Side-chain swaps in a minibinder against a HicB family antitoxin

The binder covered an exposed strand edge, a neighbouring helix and nearby loops on the type II toxin-antitoxin system HicB family antitoxin from Avibacterium paragallinarum. This surface mixed hydrophobic side chains with many acidic ones.

Target sequence: MIFTVAVETPQNEDQAFGMAVPALCQLNYGCFSAADTVEELLPMVTEAIRLNLESMVDDGIDLTTLHDKGYAHYKTDPDYADFDSWLLVDIDLTEYLGDKQTIAIDIPDYLLKRVDRRIAEMGNIYKTRSGFFATAAHRELYAHGNPES

Starting binder, 69 residues: EIEKEYLVEYEVSEDGKIYLFVRPIDGDIPIKITFASKIKKKEDLSLEEQIEVIKKRLISLIKKIKGNR

Co-folded model of the target and the binder:
């Protein structure tokens, strides 16, 4: 997944570079980092992103719902008006989601038709049957307030 | 004022990076924040002084995004 990173360049010699990750600054999460040099920006923010993702997995957050709106959106967002530079960081989410497994399940035909209709109506959210069921399973696992982490 | 509502914990890595973890005092849903910075070359700051500099930088960044107090 590609994450947009907002960067605030130091305004004086005593201030470090500041970084925020807009896609991870939602739902009671915040992902920030700082670095003293330009060369340290990517390593430091990458580490911050990975730690934030680990915490989200531990809290039962469905990482497949994460969306980066793109730097073009964030650079015009008033919340990020004080940020003057931008980075793109590609993070492989496989480490946090695990490998895909193919399974066979029996689903009542009536229910499956309703699933397919919902996917067609909300295709920007549910890309496939597999995507729908993964989202639903994740929601059901945490619907009763019993997270494992 | 933020410090009244939040717990700030830190860790130091073997290579001198400092990580801050911030969460609400009474919350089960943390504001999970990671800060990493090396010790400043310009000054010989103690670990405690460096943590305070990083905390102030983090609070400043949070306020810029949550500027709608």

The binder's third strand lay along target residues Gly30 to Ala34, its helix covered target Phe32, Tyr80 and Phe83, and its second strand faced target Met44, Glu47 and Leu51. Each candidate carried swaps in the binder and was compared with the parent, the best design up to that point. All structures and changes in binding were computed, and none was confirmed by measurement.

Pro30Tyr with Ile39Leu did essentially nothing to predicted binding, and the parent was kept. In a binder loop, Tyr30 only grazed target Asn28, much as proline had. On the third strand, Leu39 sat closer against target Asp36, but a hydrocarbon side chain probably had little to gain from an acidic neighbour.

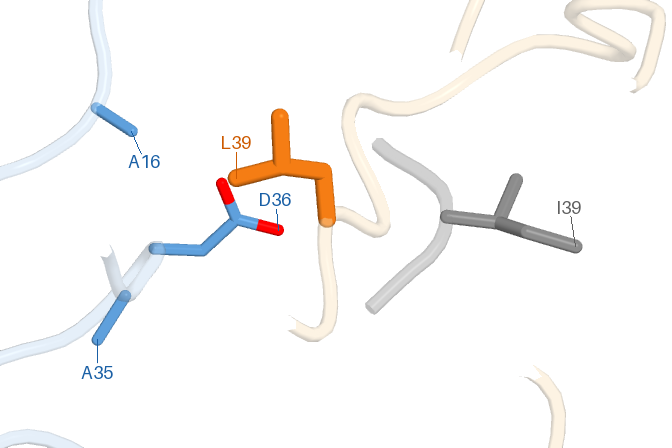
Ile39Leu near target Ala16, Ala35 and Asp36, with the old side chain gray, the new one orange and target residues blue. These views use one predicted model apiece and draw its polar contacts as dashes; the text goes by what most predictions agree on, which may be fewer bonds.

Given Ile65Val, the model expected improved binding, and this candidate became the parent. The smaller helix residue still touched target Phe32, Tyr80 and Phe83, while binder Ala36 gained backbone hydrogen bonds to target Phe32 and Ala34. Removing a little bulk may have let the strands settle together, although binder Arg57 lost its hydrogen bond to the target Glu8 backbone.

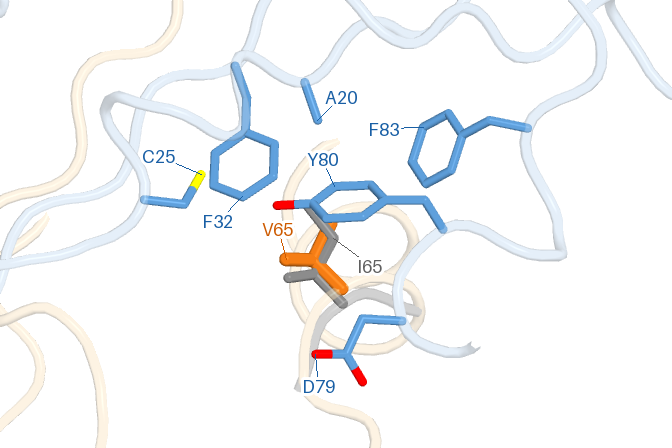
Ile65Val among target Phe32, Tyr80 and Phe83.

The model indicated that Phe35Glu with Lys64Met greatly weakened the interface. No reliable bound arrangement emerged. In the parent, strand residue Phe35 had covered target Phe32, Ser33 and Ala34, and helix residue Lys64 had formed a salt bridge with target Glu8. Burying a carboxylate was a plausible cost, but it could not be separated from losing the lysine.

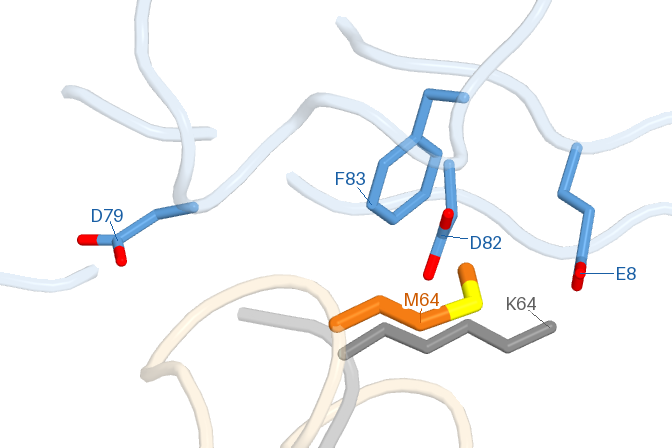
Lys64Met near target Glu8, Asp82 and Phe83.

Predicted binding with Pro30Glu and Lys32His held, leaving the parent in place. Binder Glu30 made a backbone hydrogen bond to target Asn28. On the third strand, His32 lost the lysine's salt bridge to target Asp59 but kept its backbone bonds to target Asn28 and Gly30, suggesting that the charge pair was dispensable here.

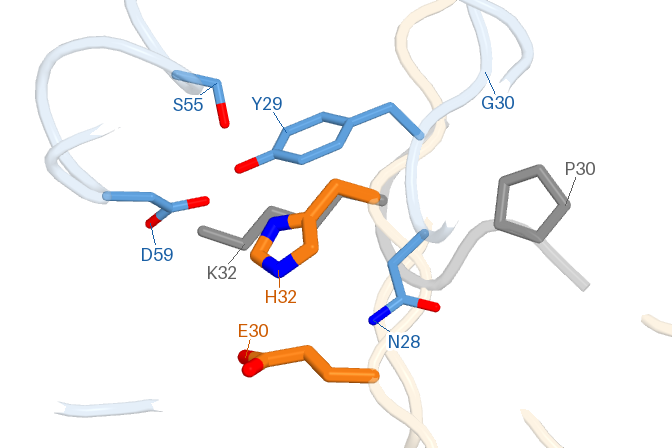
Lys32His and Pro30Glu near target Asn28, Tyr29 and Asp59.

The set Thr34Met and Phe35Tyr underperformed the parent in the prediction. Both lay on the third strand. Met34 retained the backbone pairing but lost threonine's contact with target Ala48, while Tyr35 touched the same target residues as phenylalanine. A longer chain beside the target helix, or a hydroxyl in a nonpolar site, may have fitted poorly.

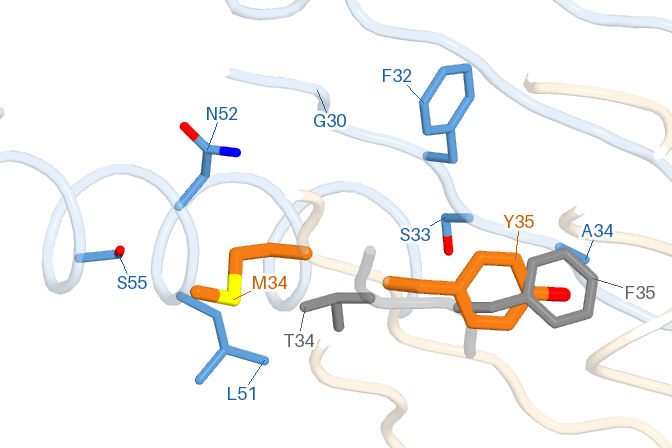
Thr34Met and Phe35Tyr near target Phe32, Ala34, Leu51 and Asn52.

For Pro30Ile with Val65Glu, the computed binding outlook was negative. Binder Ile30 remained marginal to target Asn28. Glu65 lost valine's contact with target Phe83 and placed a charge against target Cys25, Phe32 and Tyr80. Since other residues had been tolerated at position 30, this mismatch seemed the likelier cause.

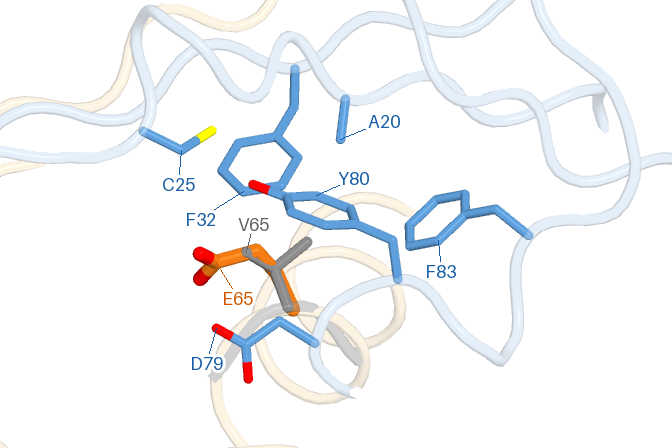
Val65Glu among target Cys25, Phe32, Tyr80 and Phe83.

Phe35Met, Ser37Glu and Leu58Val together reduced predicted binding. On the strand, Met35 and Glu37 kept their predecessors' partners, including target Ala34. On the helix, Val58 no longer reached target Phe32. Shortening the leucine and removing the ring at position 35 may both have loosened the packing around that phenylalanine.

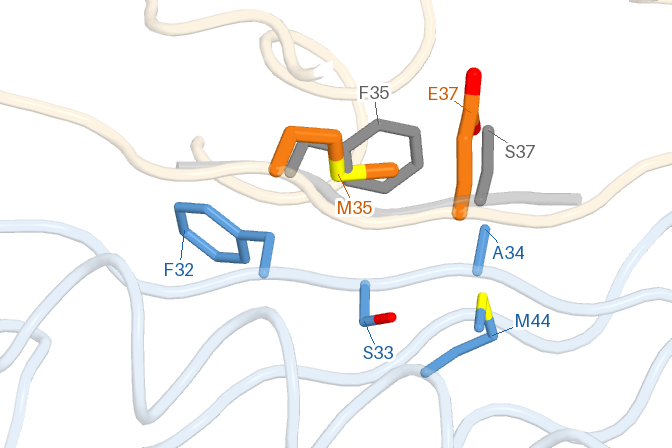
Phe35Met and Ser37Glu near target Phe32, Ser33, Ala34 and Met44.

Given Ile33Leu and Ile62Glu, the model expected sharply diminished binding. It could not place the binder with confidence. Both isoleucines, one on the strand and one on the helix, had rested against target Phe32. A charge beside that ring was the more obvious liability, although leucine also favors strands less than isoleucine does.

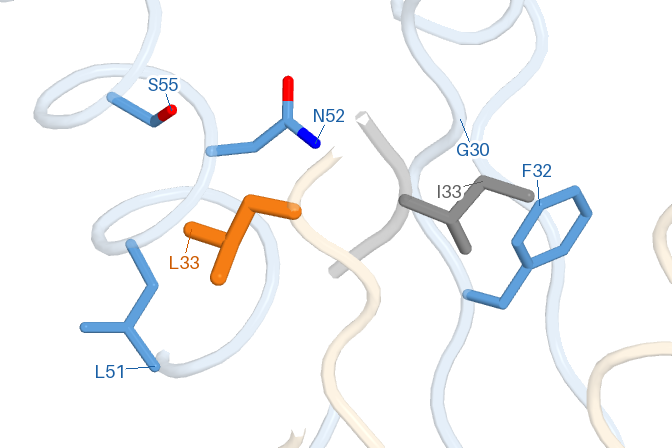
Ile33Leu near target Gly30 and Phe32.

According to the model, Lys17Glu, Ala36Val and Val53Leu strengthened the interface, and all were carried forward. Val36 preserved the strand pairing and extended its packing from target Ala48 to Glu47, plausibly filling space against the target helix. On the second strand, Glu17 gave up a salt bridge to target Glu47 and approached the like-charged target Glu40, while helix residue Leu53 made no lasting contact. Valine offered the clearest explanation but was not tested alone.

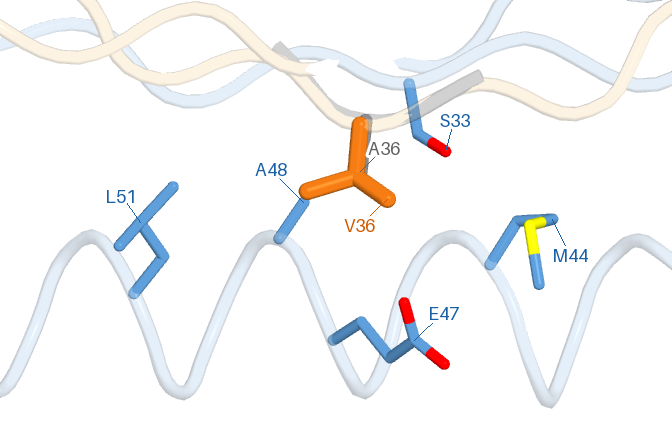
Ala36Val near target Met44, Glu47, Ala48 and Leu51.

Predicted binding with Tyr19Arg, Ile31Leu and Lys32Arg worsened greatly. Second-strand Arg19 exchanged tyrosine's packing on target Met44 for a salt bridge to target Glu47 and contact with target Leu51. Loop residue Leu31 leaned on target Asn28, and Arg32 kept the lysine's contacts. Binder Lys38 also lost its bridge to target Glu40, so the new charge pair may have come at the expense of the surrounding fit.

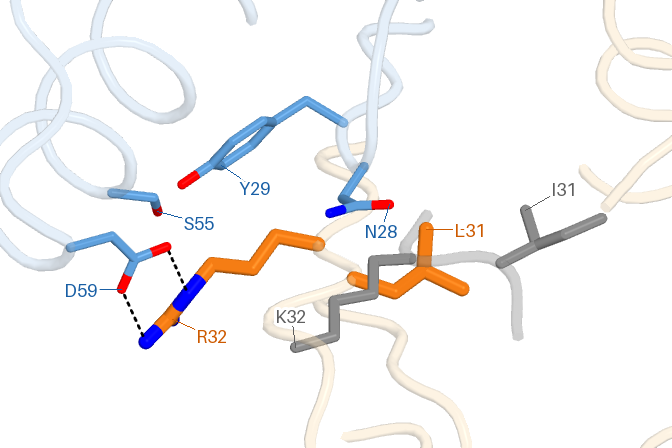
Lys32Arg and Ile31Leu near target Asn28, Tyr29 and Asp59, with the old binder laid onto the new pose.

The set Lys32His and Ile62Phe fell far below the parent in predicted binding. Binder His32 replaced the salt bridge to target Asp59 with a hydrogen bond. Phe62 still met target Phe32, but binder Ile33 lost contact with target Gly30. Because histidine had been tolerated earlier, crowding by the larger helix residue was the more likely explanation.

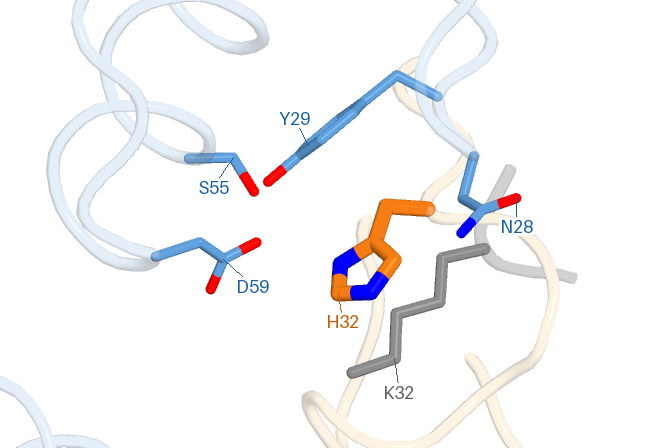
Lys32His near target Asn28, Tyr29 and Asp59.

For Glu17Asp with Lys38Met, the computed outlook was positive, and the pair entered the parent. The shorter binder Asp17 no longer sat near target Glu40, presumably easing repulsion. On the third strand, Met38 lost the salt bridge to that glutamate but still packed against it and target Met44, and added a backbone hydrogen bond to target Asp36. Either reduced repulsion or longer strand pairing could have helped.

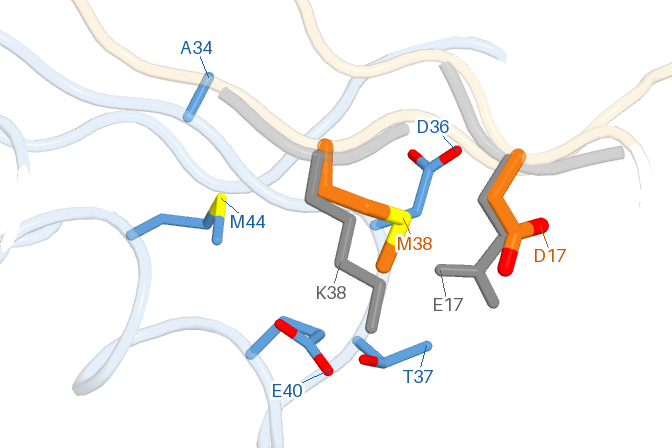
Lys38Met and Glu17Asp near target Asp36, Glu40 and Met44, with the old binder laid onto the new pose.

Val36Tyr, Lys42Asn and Leu61Ile together cut predicted binding sharply. Binder Tyr36 kept valine's packing partners but lost the backbone bond to target Ala34, suggesting that its ring pushed the strands apart. Loop residue Asn42 lost the salt bridge to target Asp14, and helix residue Ile61 no longer reached target Phe83. Any of these losses could have contributed.

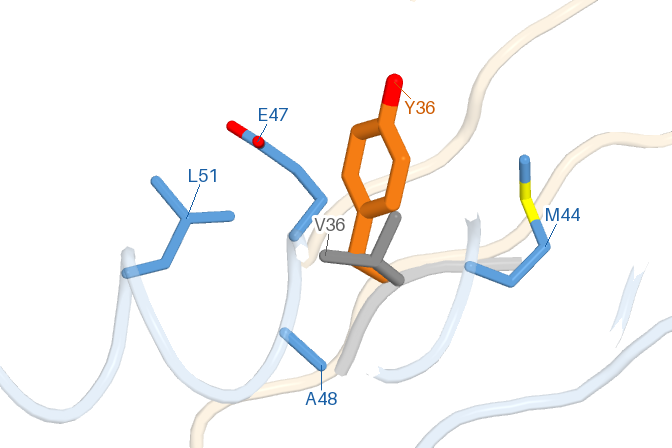
Val36Tyr against target Met44, Glu47, Ala48 and Leu51.

Given Leu7Asn and Lys66Leu, the model expected improved binding, and both swaps were retained. Position 7, on the first strand, had no lasting target contact before or after. On the helix, Leu66 gave up lysine's hydrogen bonds to the backbone of target Cys25 and Tyr29, stayed against Cys25 and reached target Phe32. Extending the hydrophobic cover over that ring was the probable benefit.

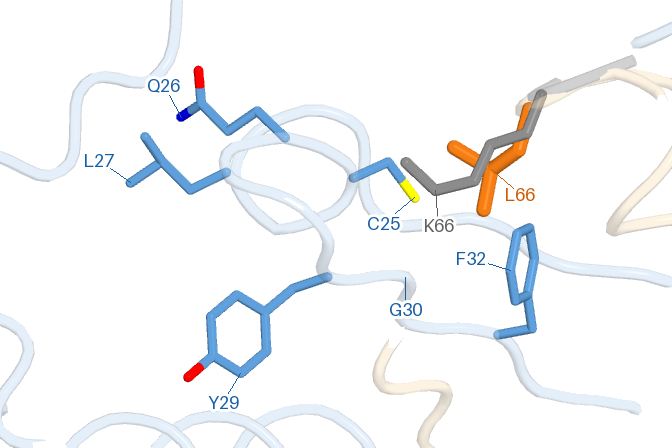
Lys66Leu near target Cys25, Tyr29 and Phe32.

The model indicated that Lys41Glu alone greatly weakened the interface. Neither residue at this loop position touched the target consistently, and the loss of contact between binder Val36 and target Met44 hardly explained so large a change. Longer-range repulsion from the acidic target was one possibility.

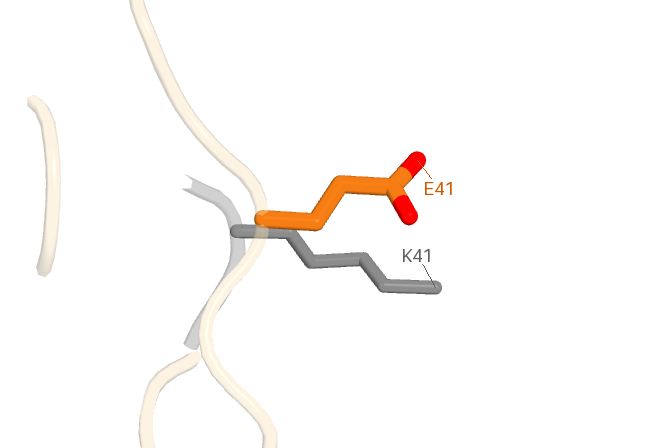
Lys41Glu, with no target residue close enough to be drawn.

Predicted binding with Tyr19Arg and Pro24Ser worsened markedly. Binder Arg19 again traded target Met44 for a salt bridge to target Glu47, and Ser24, on the same strand, lost a glancing contact with target Ser55. Binder Val36 and Lys40 also lost packing. The repeated result suggested that tyrosine suited this site better, although arginine was never tested alone.

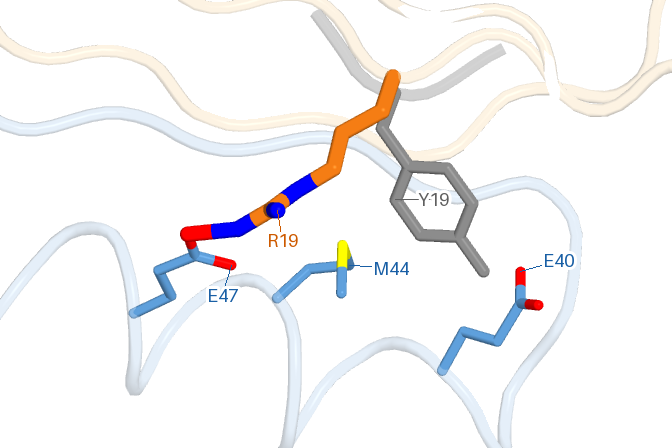
Tyr19Arg near target Glu40, Met44 and Glu47.

The set Lys32Met and Arg57Phe ranked far below the parent in the prediction. Binder Met32 kept the backbone pairing but lost target Asp59. On the helix, Phe57 packed against target Ala16, Phe17, Gly18 and Ala34, but gave up arginine's salt bridge to target Glu8 and hydrogen bond to the Ala16 backbone. As the Asp59 bridge had earlier appeared dispensable, losing the arginine seemed more costly.

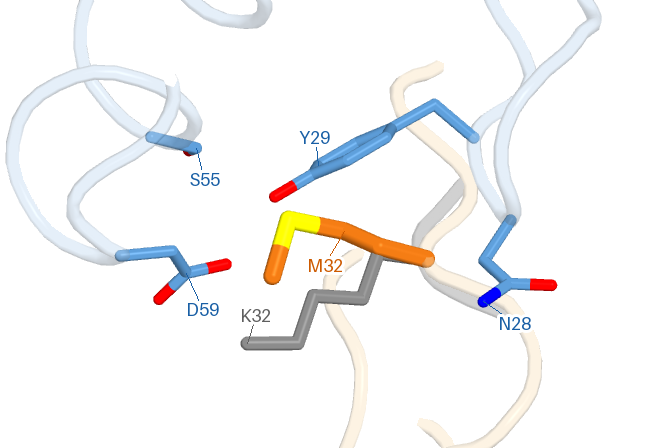
Lys32Met near target Asn28, Tyr29 and Asp59.

For Asp17Glu, Arg23Glu and Ile31Met, the computed outlook was strongly negative. Binder Glu17 approached the like-charged target Glu47, second-strand Glu23 lost arginine's contact with target Leu51, and loop residue Met31 rested on target Asn28. Binder Tyr19 and Val36 both lost target Met44. An earlier parent had accommodated Glu17, so the combined negative charge and lost packing were a more plausible cause than that swap alone.

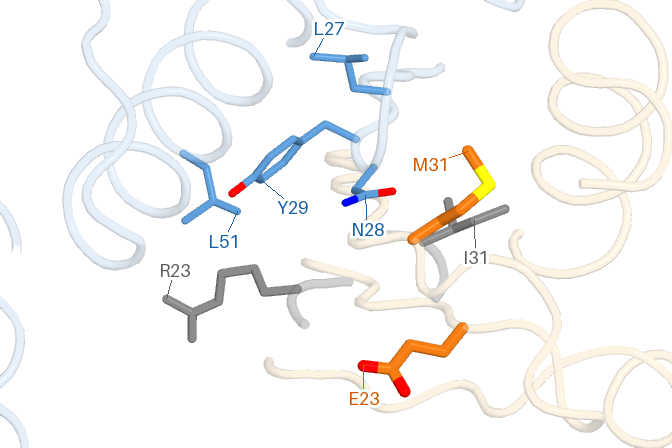
Ile31Met and Arg23Glu near target Asn28, Tyr29 and Leu51.

The best design overall was the candidate that introduced Leu7Asn and Lys66Leu. It also carried Lys17Asp, Ala36Val, Lys38Met, Val53Leu and Ile65Val. Its interface was modelled with confidence, and its predicted binding was far better than that of the starting binder.

Final binder: EIEKEYNVEYEVSEDGDIYLFVRPIDGDIPIKITFVSMIKKKEDLSLEEQIELIKKRLISLIKKVLGNR

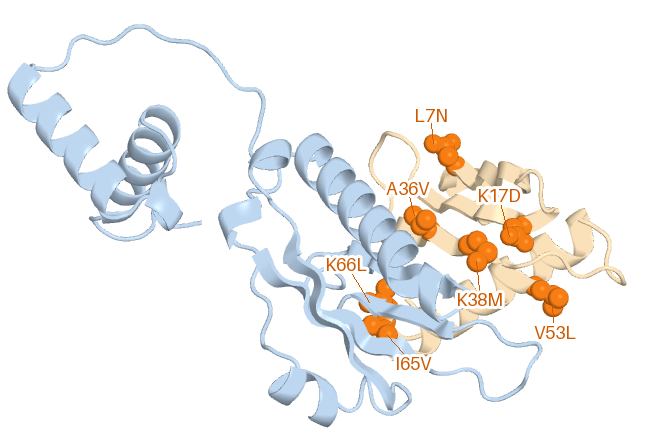
The whole final complex, with the target pale blue, the binder pale orange and the side chains that differ from the start shown as orange spheres.

The predictions favored a binder that paired its backbone with the target's strand edge, through binder positions 32, 34, 36 and 38, and enclosed target Phe32 in closely fitted hydrophobic side chains. Binder Ile33, Phe35, Leu58, Leu61, Ile62, Val65 and Leu66 supplied that enclosure, with valine preferred to isoleucine at 65. Against the target helix, the favored designs had compact Thr34 and Val36, flexible Met38 and aromatic Tyr19. At the rim they kept basic binder residues, with Arg57 and Lys64 facing target Glu8 and Lys42 facing target Asp14, whereas binder positions 30 and 32 allowed some variation.

The predictions disfavored glutamate at binder positions 35, 62 and 65, large rings at 36 and 62, a shorter side chain at 58, and arginine in place of Tyr19, though all of these came with other swaps. They also disfavored reversing the charge of binder Lys41, even though it lay outside the direct contact surface.